# A nanobody against a Pandoraea DUF4224 protein

The target is a DUF4224 domain-containing protein from Pandoraea.

Target sequence: MSLLVTPIFLTKDEIREMTGRVRYKSQALVLSALGIEHKVRPDGSMLVLRAHVEQSLGGVTKTQTRQRVYEIDRSTL

Starting nanobody, numbered sequentially along the chain: QVQLQESGGGLVQPGGSLRLSCAASGSISSYLGAGWYRQPPGKQREWVATILGEAYTVYADSVKGRFAISRDNAKNTVYLQMNDLKPEDTAVYYCNALDYDYVSWGQGTQVTVSS

Backbone model:
């Protein structure tokens, strides 16, 4: 047991590092493009479950070569 | 669309190390991320590791603590450092690169862990 055990949600710093973006709306677009489920907090910041990141990346392997479907308009085709 | 080519595979004894390279034909600095996958003999391709943005890394449980993914944008290359290799790590290893509209895949490099 450790006080430094990984939080259930990704931190704001982790989301900035993961997406390479500082602005919240830009972060959301990147998360959507990666197929990572997220919600928006009242302050605009991203709410992302850590377990969902791993699940999303694992899901890519099981669906093989499918195009991402989360991007605006282009991702649905 | 970039073309990807893996290299660095080979035969290694249990407990050994290898570093795989994934060279891109063009810039990958604007890509959302890159990853490594493997296909063991007679099995489906499985996820190994992903790097998102510049440095956010995620690993499959089976390789955590043993494998490390990194990228070098100046060389347009993604690496997989594999330490403490086990016979179960025997597979063809593939890299991919993630963009908004497209996922590019390499052709694969064989890694065999055997005494």
């Amino acid at each position: 047991m450790s006080l430094l055990v990984t939080p259930i949600f990704l931190t704001k710093d982790e989301i900035r590092e993961m997406t390479g973006r500082v602005r919240y709306k830009s972060q959301a677009l990147v998360l959507s493009a990666l197929g990572i489920e997220h919600k928006v907090r009242p302050d605009g910041s991203m709410l992302v479950l850590r377990a969902h990141v791993e699940q999303s990346l694992g899901g890519v392997t099981k669906t093989q070569t499918r195009q991402r479907v989360y991007e605006i308009d282009r991702s649905t085709l | 669309q970039v073309q990807l080519q893996e290299s660095g595979g080979g035969l290694v004894q249990p407990g050994g190390s290898l570093r795989l390279s994934c060279a891109a034909s063009g810039s990958i600095s604007s890509y959302l991320g890159a990853g490594w996958y493997r296909q063991p003999p007679g099995k489906q391709r499985e996820w190994v590791a992903t790097i998102l943005g510049e440095a956010y890394t995620v690993y499959a449980d089976s390789v955590k603590g043993r494998f490390a993914i990194s990228r070098d944008n100046a060389k347009n290359t993604v690496y997989l450092q594999m330490n403490d290799l086990k016979p179960e790590d025997t597979a063809v290893y593939y890299c991919n690169a993630l963009d908004y509209d497209y996922v590019s895949w390499g052709q694969g490099t064989q890694v065999t862990v055997s005494s």

All structures and binding effects described here are computed, and none is measured.

## The CDR2 and CDR3 loops

The first design changes the nanobody's Y to H at position 56, L to Y at 98 and Y to H at 102. It is predicted to bind far less tightly than the starting sequence, which remains the template, the best design so far. In the template, Y56 of CDR2 lies against target E14, E17 and M18, and L98 of CDR3 against target L34. The variant has no reliable pose, and the loss cannot be assigned to one mutation.

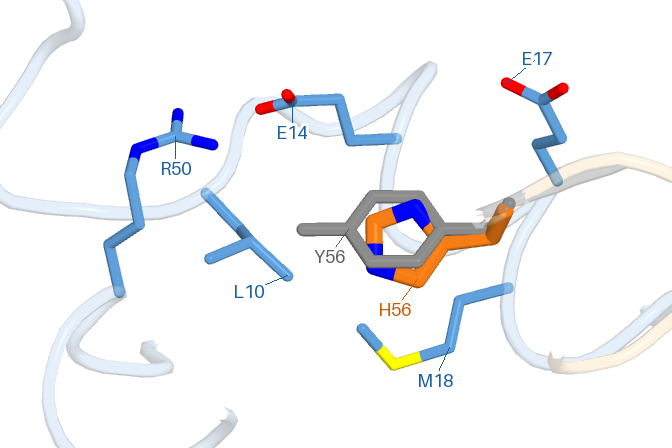
Y to H at position 56, overlaid on the earlier pose near target E14, E17 and M18, with the old side chain gray, the new one orange and target residues blue. The close-ups each come from a single predicted structure, whose polar contacts are dashed; only those that persist from model to model count as bonds in the text.

The next design changes only Y to L at position 102. Assessed for binding, it is predicted to be weaker than the template. Y102 has no lasting contact with the target, yet the variant's placement becomes uncertain. The contacts do not explain this result.

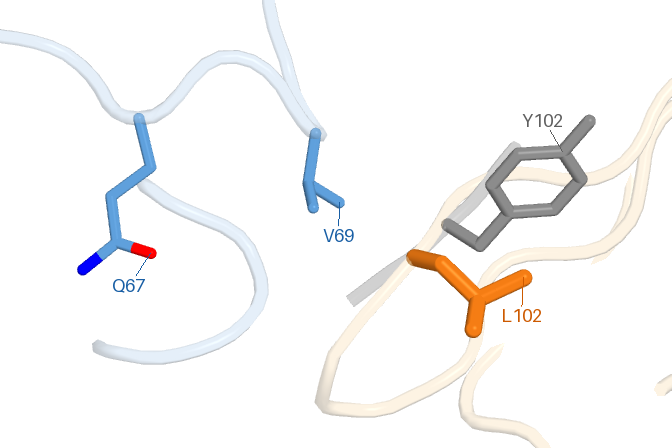
Y to L at position 102, with target Q67 and V69.

Another design combines L to E at position 52, E to Q at 54 and Y to R at 100. The computation predicts much weaker binding, and the mutations are dropped. Binder L52 normally rests on target M18 and L34, and Y100 on target V30 and A33. Putting charges against these nonpolar patches is a plausible reason that no dependable pose emerges.

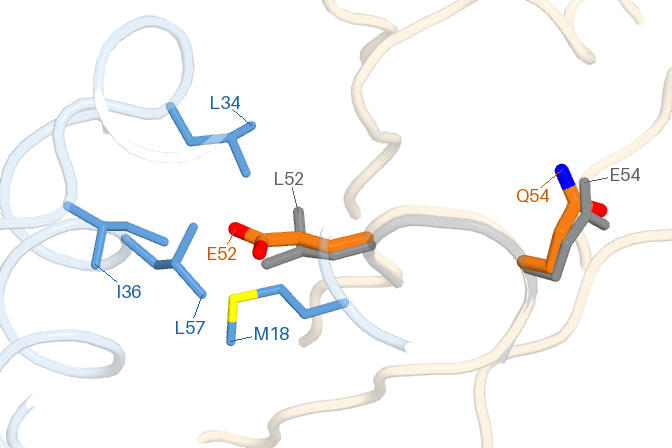
L to E at position 52 and E to Q at 54, overlaid on the earlier pose near target M18, L34, I36 and L57.

With T to D at position 50, L to Q at 52 and Y to H at 100, the expected effect is far weaker binding. The template stands. Binder T50 sits against target L57, so all three mutations increase polarity at hydrophobic contacts. Burying polar groups without partners is costly, which may be why the variant finds no clear pose.

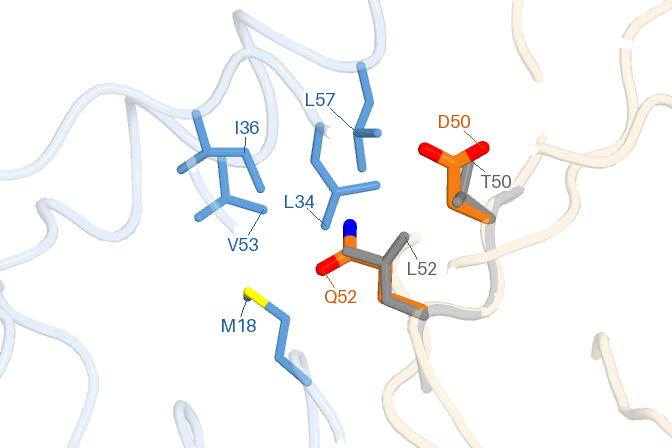
L to Q at position 52 and T to D at 50, overlaid on the earlier pose near target M18, L34, V53 and L57.

## Around target L34 and M18

Taken alone, L to K at position 98 is predicted to tighten binding, and this design becomes the template. The leucine's contact with target L34 disappears, and the lysine makes no regular contact in its place. The nanobody also shifts, parting its framework Y37 from target T61. These lost contacts do not account for the gain.

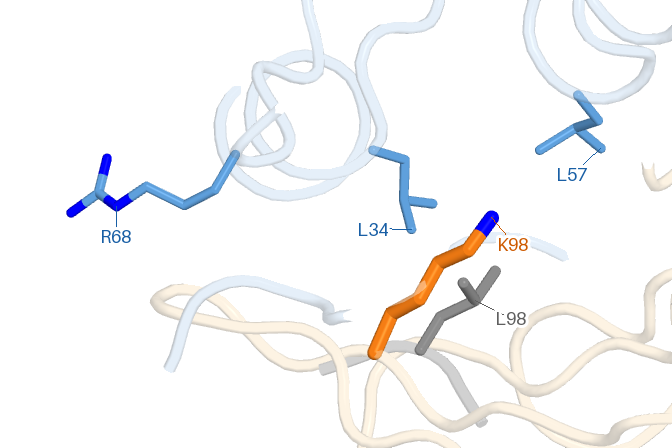
L to K at position 98, with target L34, L57 and R68.

The next design carries L to I at position 32, G to E at 53 and K to T at 98. Its predicted binding is far weaker than the template's, so it is set aside. L32 of CDR1 had covered target V30 and L34, while G53 had formed a backbone-to-backbone hydrogen bond with target M18. No credible pose remains. A differently branched side chain at 32 or a bulkier one at 53 could each disturb a close fit.

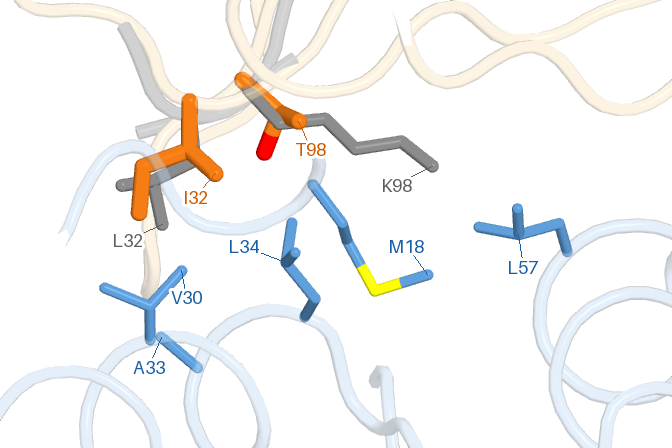
L to I at position 32 and K to T at 98, overlaid on the earlier pose near target V30, A33 and L34.

For G to S at position 33, the computation predicts stronger binding, and the serine joins the template. The glycine had no consistent contact, whereas the serine just grazes target L34. A small side chain may fill a little space or steady CDR1, though so light a contact leaves the reason uncertain.

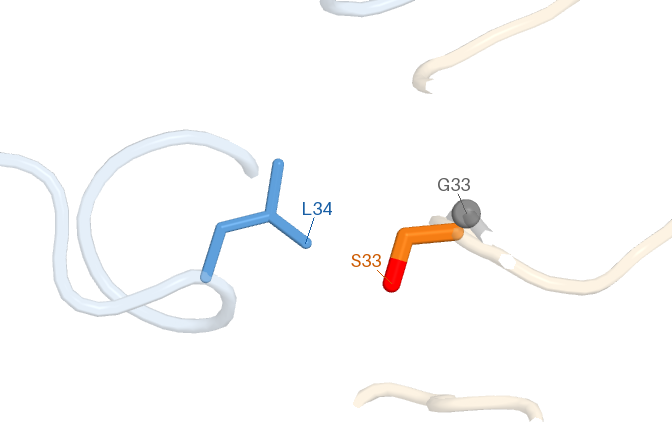
G to S at position 33, with target L34.

The expected effect of L to D at position 52, G to L at 53 and Y to V at 56 is much weaker binding, and none is kept. No reliable pose is found. The design puts a carboxylate beside target M18 and L34, adds bulk at the backbone hydrogen bond to M18, and removes the ring lying over target E14 and E17. Any of these could contribute.

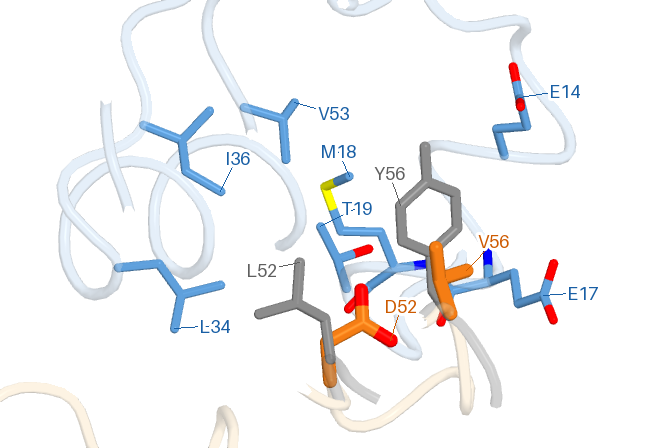
L to D at position 52 and Y to V at 56, overlaid on the earlier pose near target E14, E17, M18 and L34.

On its own, L to F at position 52 is predicted to bind more tightly and gives a new template. The leucine reached target M18 and L34; the phenylalanine keeps both and adds I36, V53 and L57. The pose adjusts, and binder Y56 gains a hydrogen bond to target E14. Meanwhile, binder W47 leaves target G58, binder V58 leaves target L57, and binder K64 loses a salt bridge to target E54. Filling the hydrophobic pocket more fully appears to outweigh these losses.

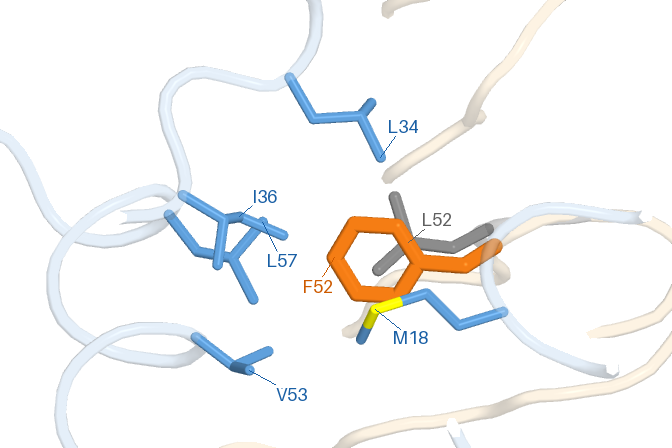
L to F at position 52, with target M18, L34, I36, V53 and L57.

## CDR1 and the rim of the interface

The next design changes V to Q at position 103. Its predicted binding is about as strong as that of the template, which is retained. Although the pose moves, neither side chain holds a contact with the target, consistent with a tolerant position in CDR3.

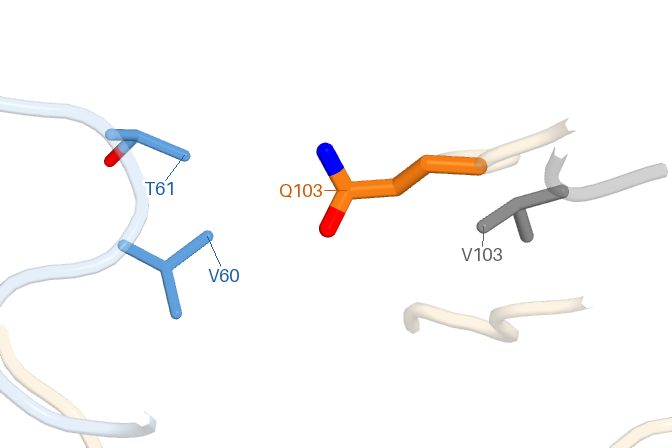
V to Q at position 103, with target V60 and T61.

For L to N at position 32, the computation predicts a large loss of binding, so the leucine stays. The asparagine still meets target V30 and L34, in a shifted pose. Those nonpolar side chains offer its amide no hydrogen bond, which suggests that touching them is not enough without a matching hydrophobic surface.

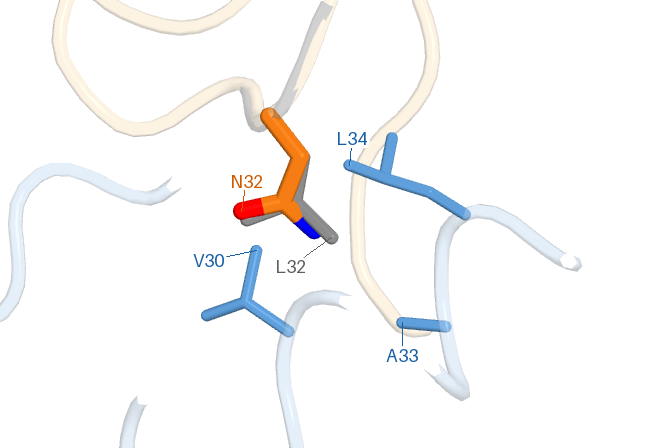
L to N at position 32, with target V30, A33 and L34.

The expected effect of S to L at position 33 is weaker binding, and the serine is kept. The leucine presses against target L34, which the serine only brushed, but the hydrogen bond from binder Y56 to target E14 is lost. The site seems to have room for a small side chain, while a larger one may unsettle neighboring contacts.

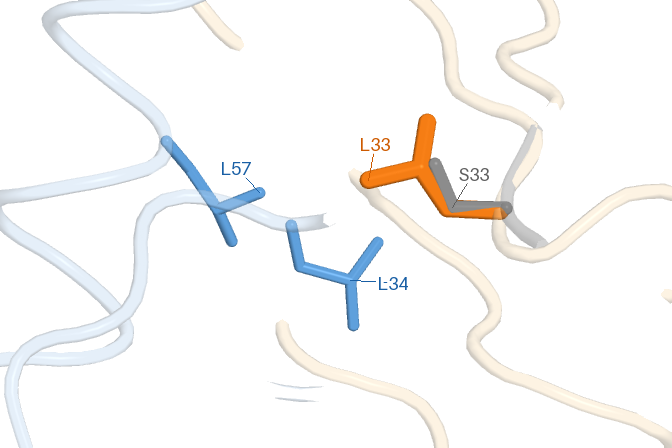
S to L at position 33, with the old binder overlaid on the new pose near target L34 and L57.

Taken together, E to Q at position 54, A to R at 55 and V to Q at 103 are predicted to tighten binding, and all three enter the template. Binder R55 lies along target E17 and forms a salt bridge that alanine could not. The pose shifts, and binder K98 gains a hydrogen bond to the backbone of target A33. Neither glutamine makes a persistent contact, and Q103 alone made little difference earlier. The salt bridge is an attractive explanation, but removing the binder's negative charge at 54 may also help near this acidic helix.

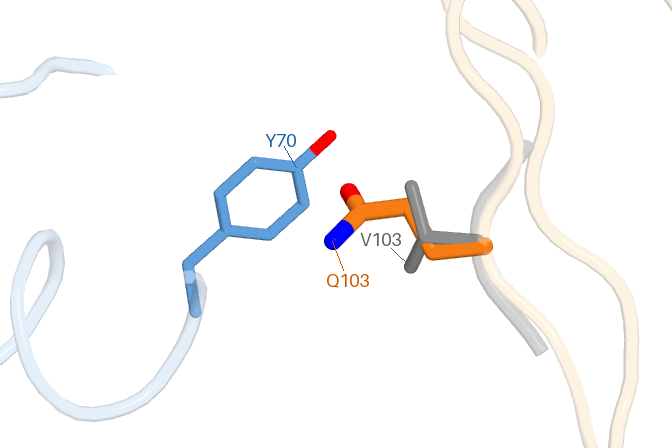
V to Q at position 103, with the old binder overlaid on the new pose near target Y70.

The next design joins S to D at position 30, Y to M at 31 and Y to F at 100. Its predicted binding is stronger, making it the template. Binder F100 retains the tyrosine's packing against target L29, V30 and A33 but gives up a hydrogen bond to target R21, so the hydroxyl seems dispensable here. Positions 30 and 31 hold no contact before or after. The contacts do not reveal which mutation brings the gain.

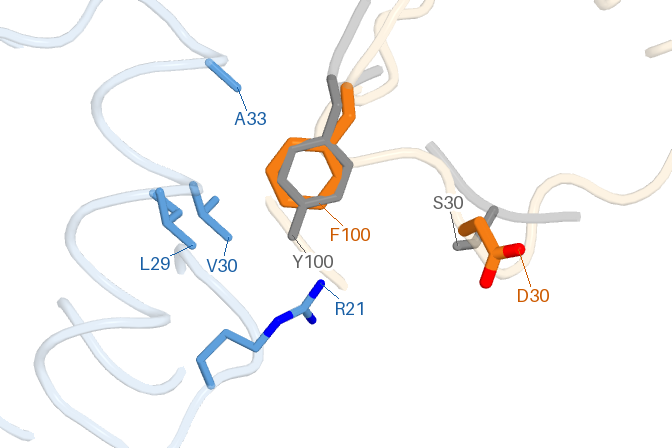
Y to F at position 100 and S to D at 30, with target R21, L29, V30 and A33.

## CDR2 and its neighboring loops

For T to I at position 57, the computation predicts essentially unchanged binding, and the threonine stays. The pose shifts, but neither residue engages the target, so the added hydrophobic surface presumably has nothing to cover.

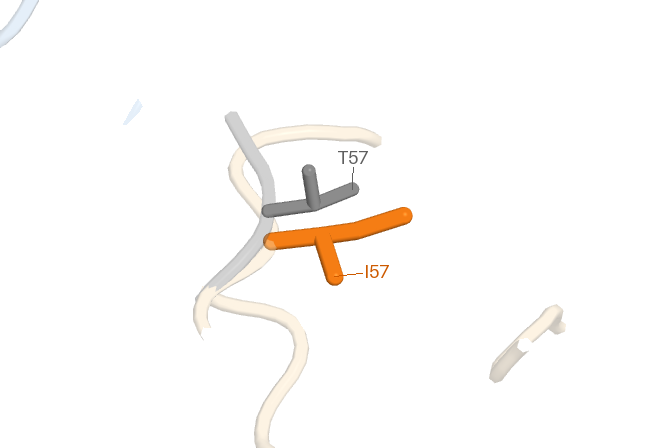
T to I at position 57, with no target residue close enough to be drawn.

The expected effect of F to L at position 52, Q to Y at 54 and R to A at 55 is far weaker binding, and the template is unchanged. Binder L52 touches target M18, L34 and L57 but misses I36 and V53. A55 cannot form the salt bridge to target E17, and Y54, like the glutamine, only skims that residue. Binder V58 picks up contacts with target E54 and L57, evidently too little to offset the emptier pocket and missing ion pair.

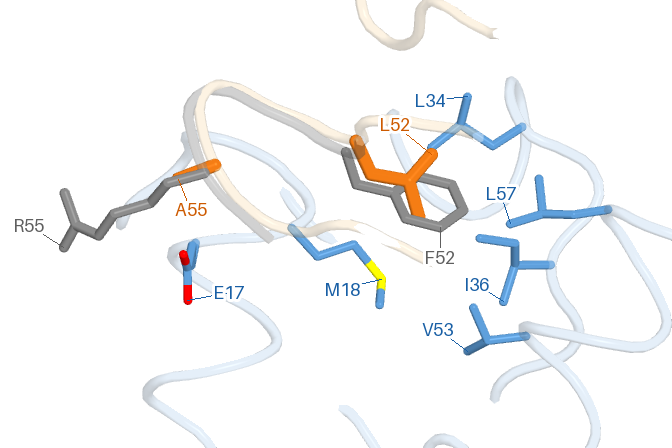
F to L at position 52 and R to A at 55, with target E17, M18, L34, I36, V53 and L57.

Taken alone, L to A at position 32 is predicted to bind far less tightly and is discarded. The alanine reaches target L34 but no longer V30, and binder Y56 loses its hydrogen bond to target E14. Together with the asparagine result, this suggests that the position needs both length and nonpolar character.

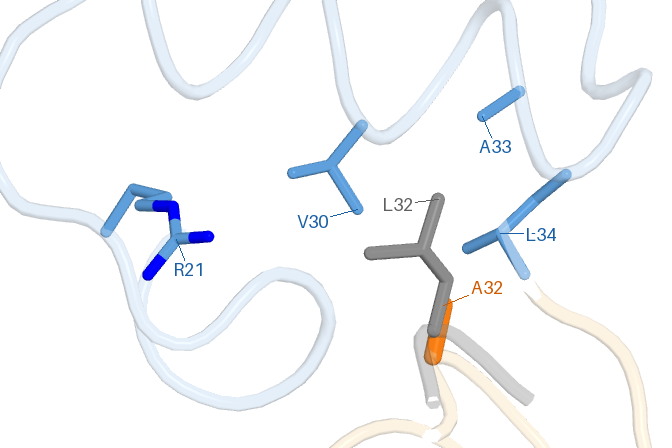
L to A at position 32, with target R21, V30, A33 and L34.

Another design makes L to P at position 32, Y to G at 56 and Y to I at 59. Its predicted binding falls far below the template's, and it is not kept. No pose is reliable. Proline replaces the leucine covering target V30 and L34, and glycine removes Y56's hydrogen bond and packing around target E14. Binder Y59 only grazed target E54, so the other two mutations are the likelier causes.

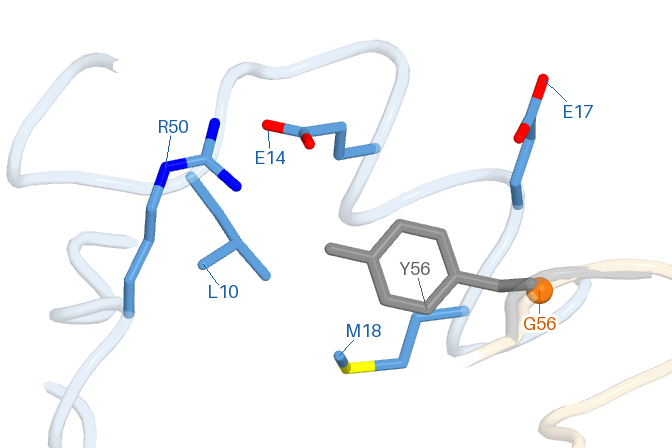
Y to G at position 56, overlaid on the earlier pose near target E14, E17 and M18.

For Q to L at position 103, the computation predicts about the same binding, and the glutamine remains. Neither side chain makes a stable contact with the target, again suggesting that this position has little preference.

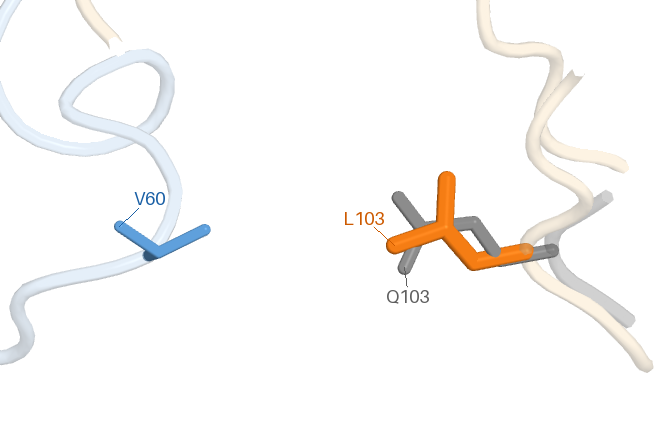
Q to L at position 103, with target V60.

## What the target wants from a binder

The best design carries D30, M31, S33, F52, Q54, R55, K98, F100 and Q103 in place of the starting residues. It is predicted to bind far more strongly than the starting nanobody, with a confidently modelled interface.

Final sequence: QVQLQESGGGLVQPGGSLRLSCAASGSISDMLSAGWYRQPPGKQREWVATIFGQRYTVYADSVKGRFAISRDNAKNTVYLQMNDLKPEDTAVYYCNAKDFDYQSWGQGTQVTVSS

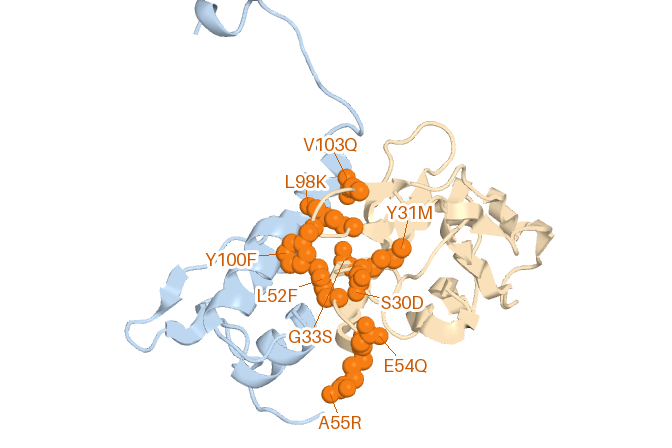
The whole final complex, with the target pale blue, the binder pale orange and the side chains that differ from the start as orange spheres.

The predictions favor a hydrophobic center. Binder position 52 does best with a phenylalanine spanning target M18, L34, I36, V53 and L57, and position 32 with a leucine across target V30 and L34. An aromatic ring at 100 covers target L29, V30 and A33, while binder T50 and W47 rest on target L57.

Around this center, the favored design makes polar contacts. Its G53 bonds to the backbone of target M18, Y56 packs against and hydrogen-bonds to target E14, R55 pairs with target E17, and K98 reaches the backbone of target A33. The individual worth of these bonds is less certain, since no single mutation isolates them.

The predictions argue against a short or polar residue at binder position 32, a bulky one at 33, and replacing Y102 with leucine. From combined mutations only, they also discourage polar or acidic residues at 52 and the loss of G53 or Y56. The substitutions tried at binder positions 57 and 103 make little predicted difference.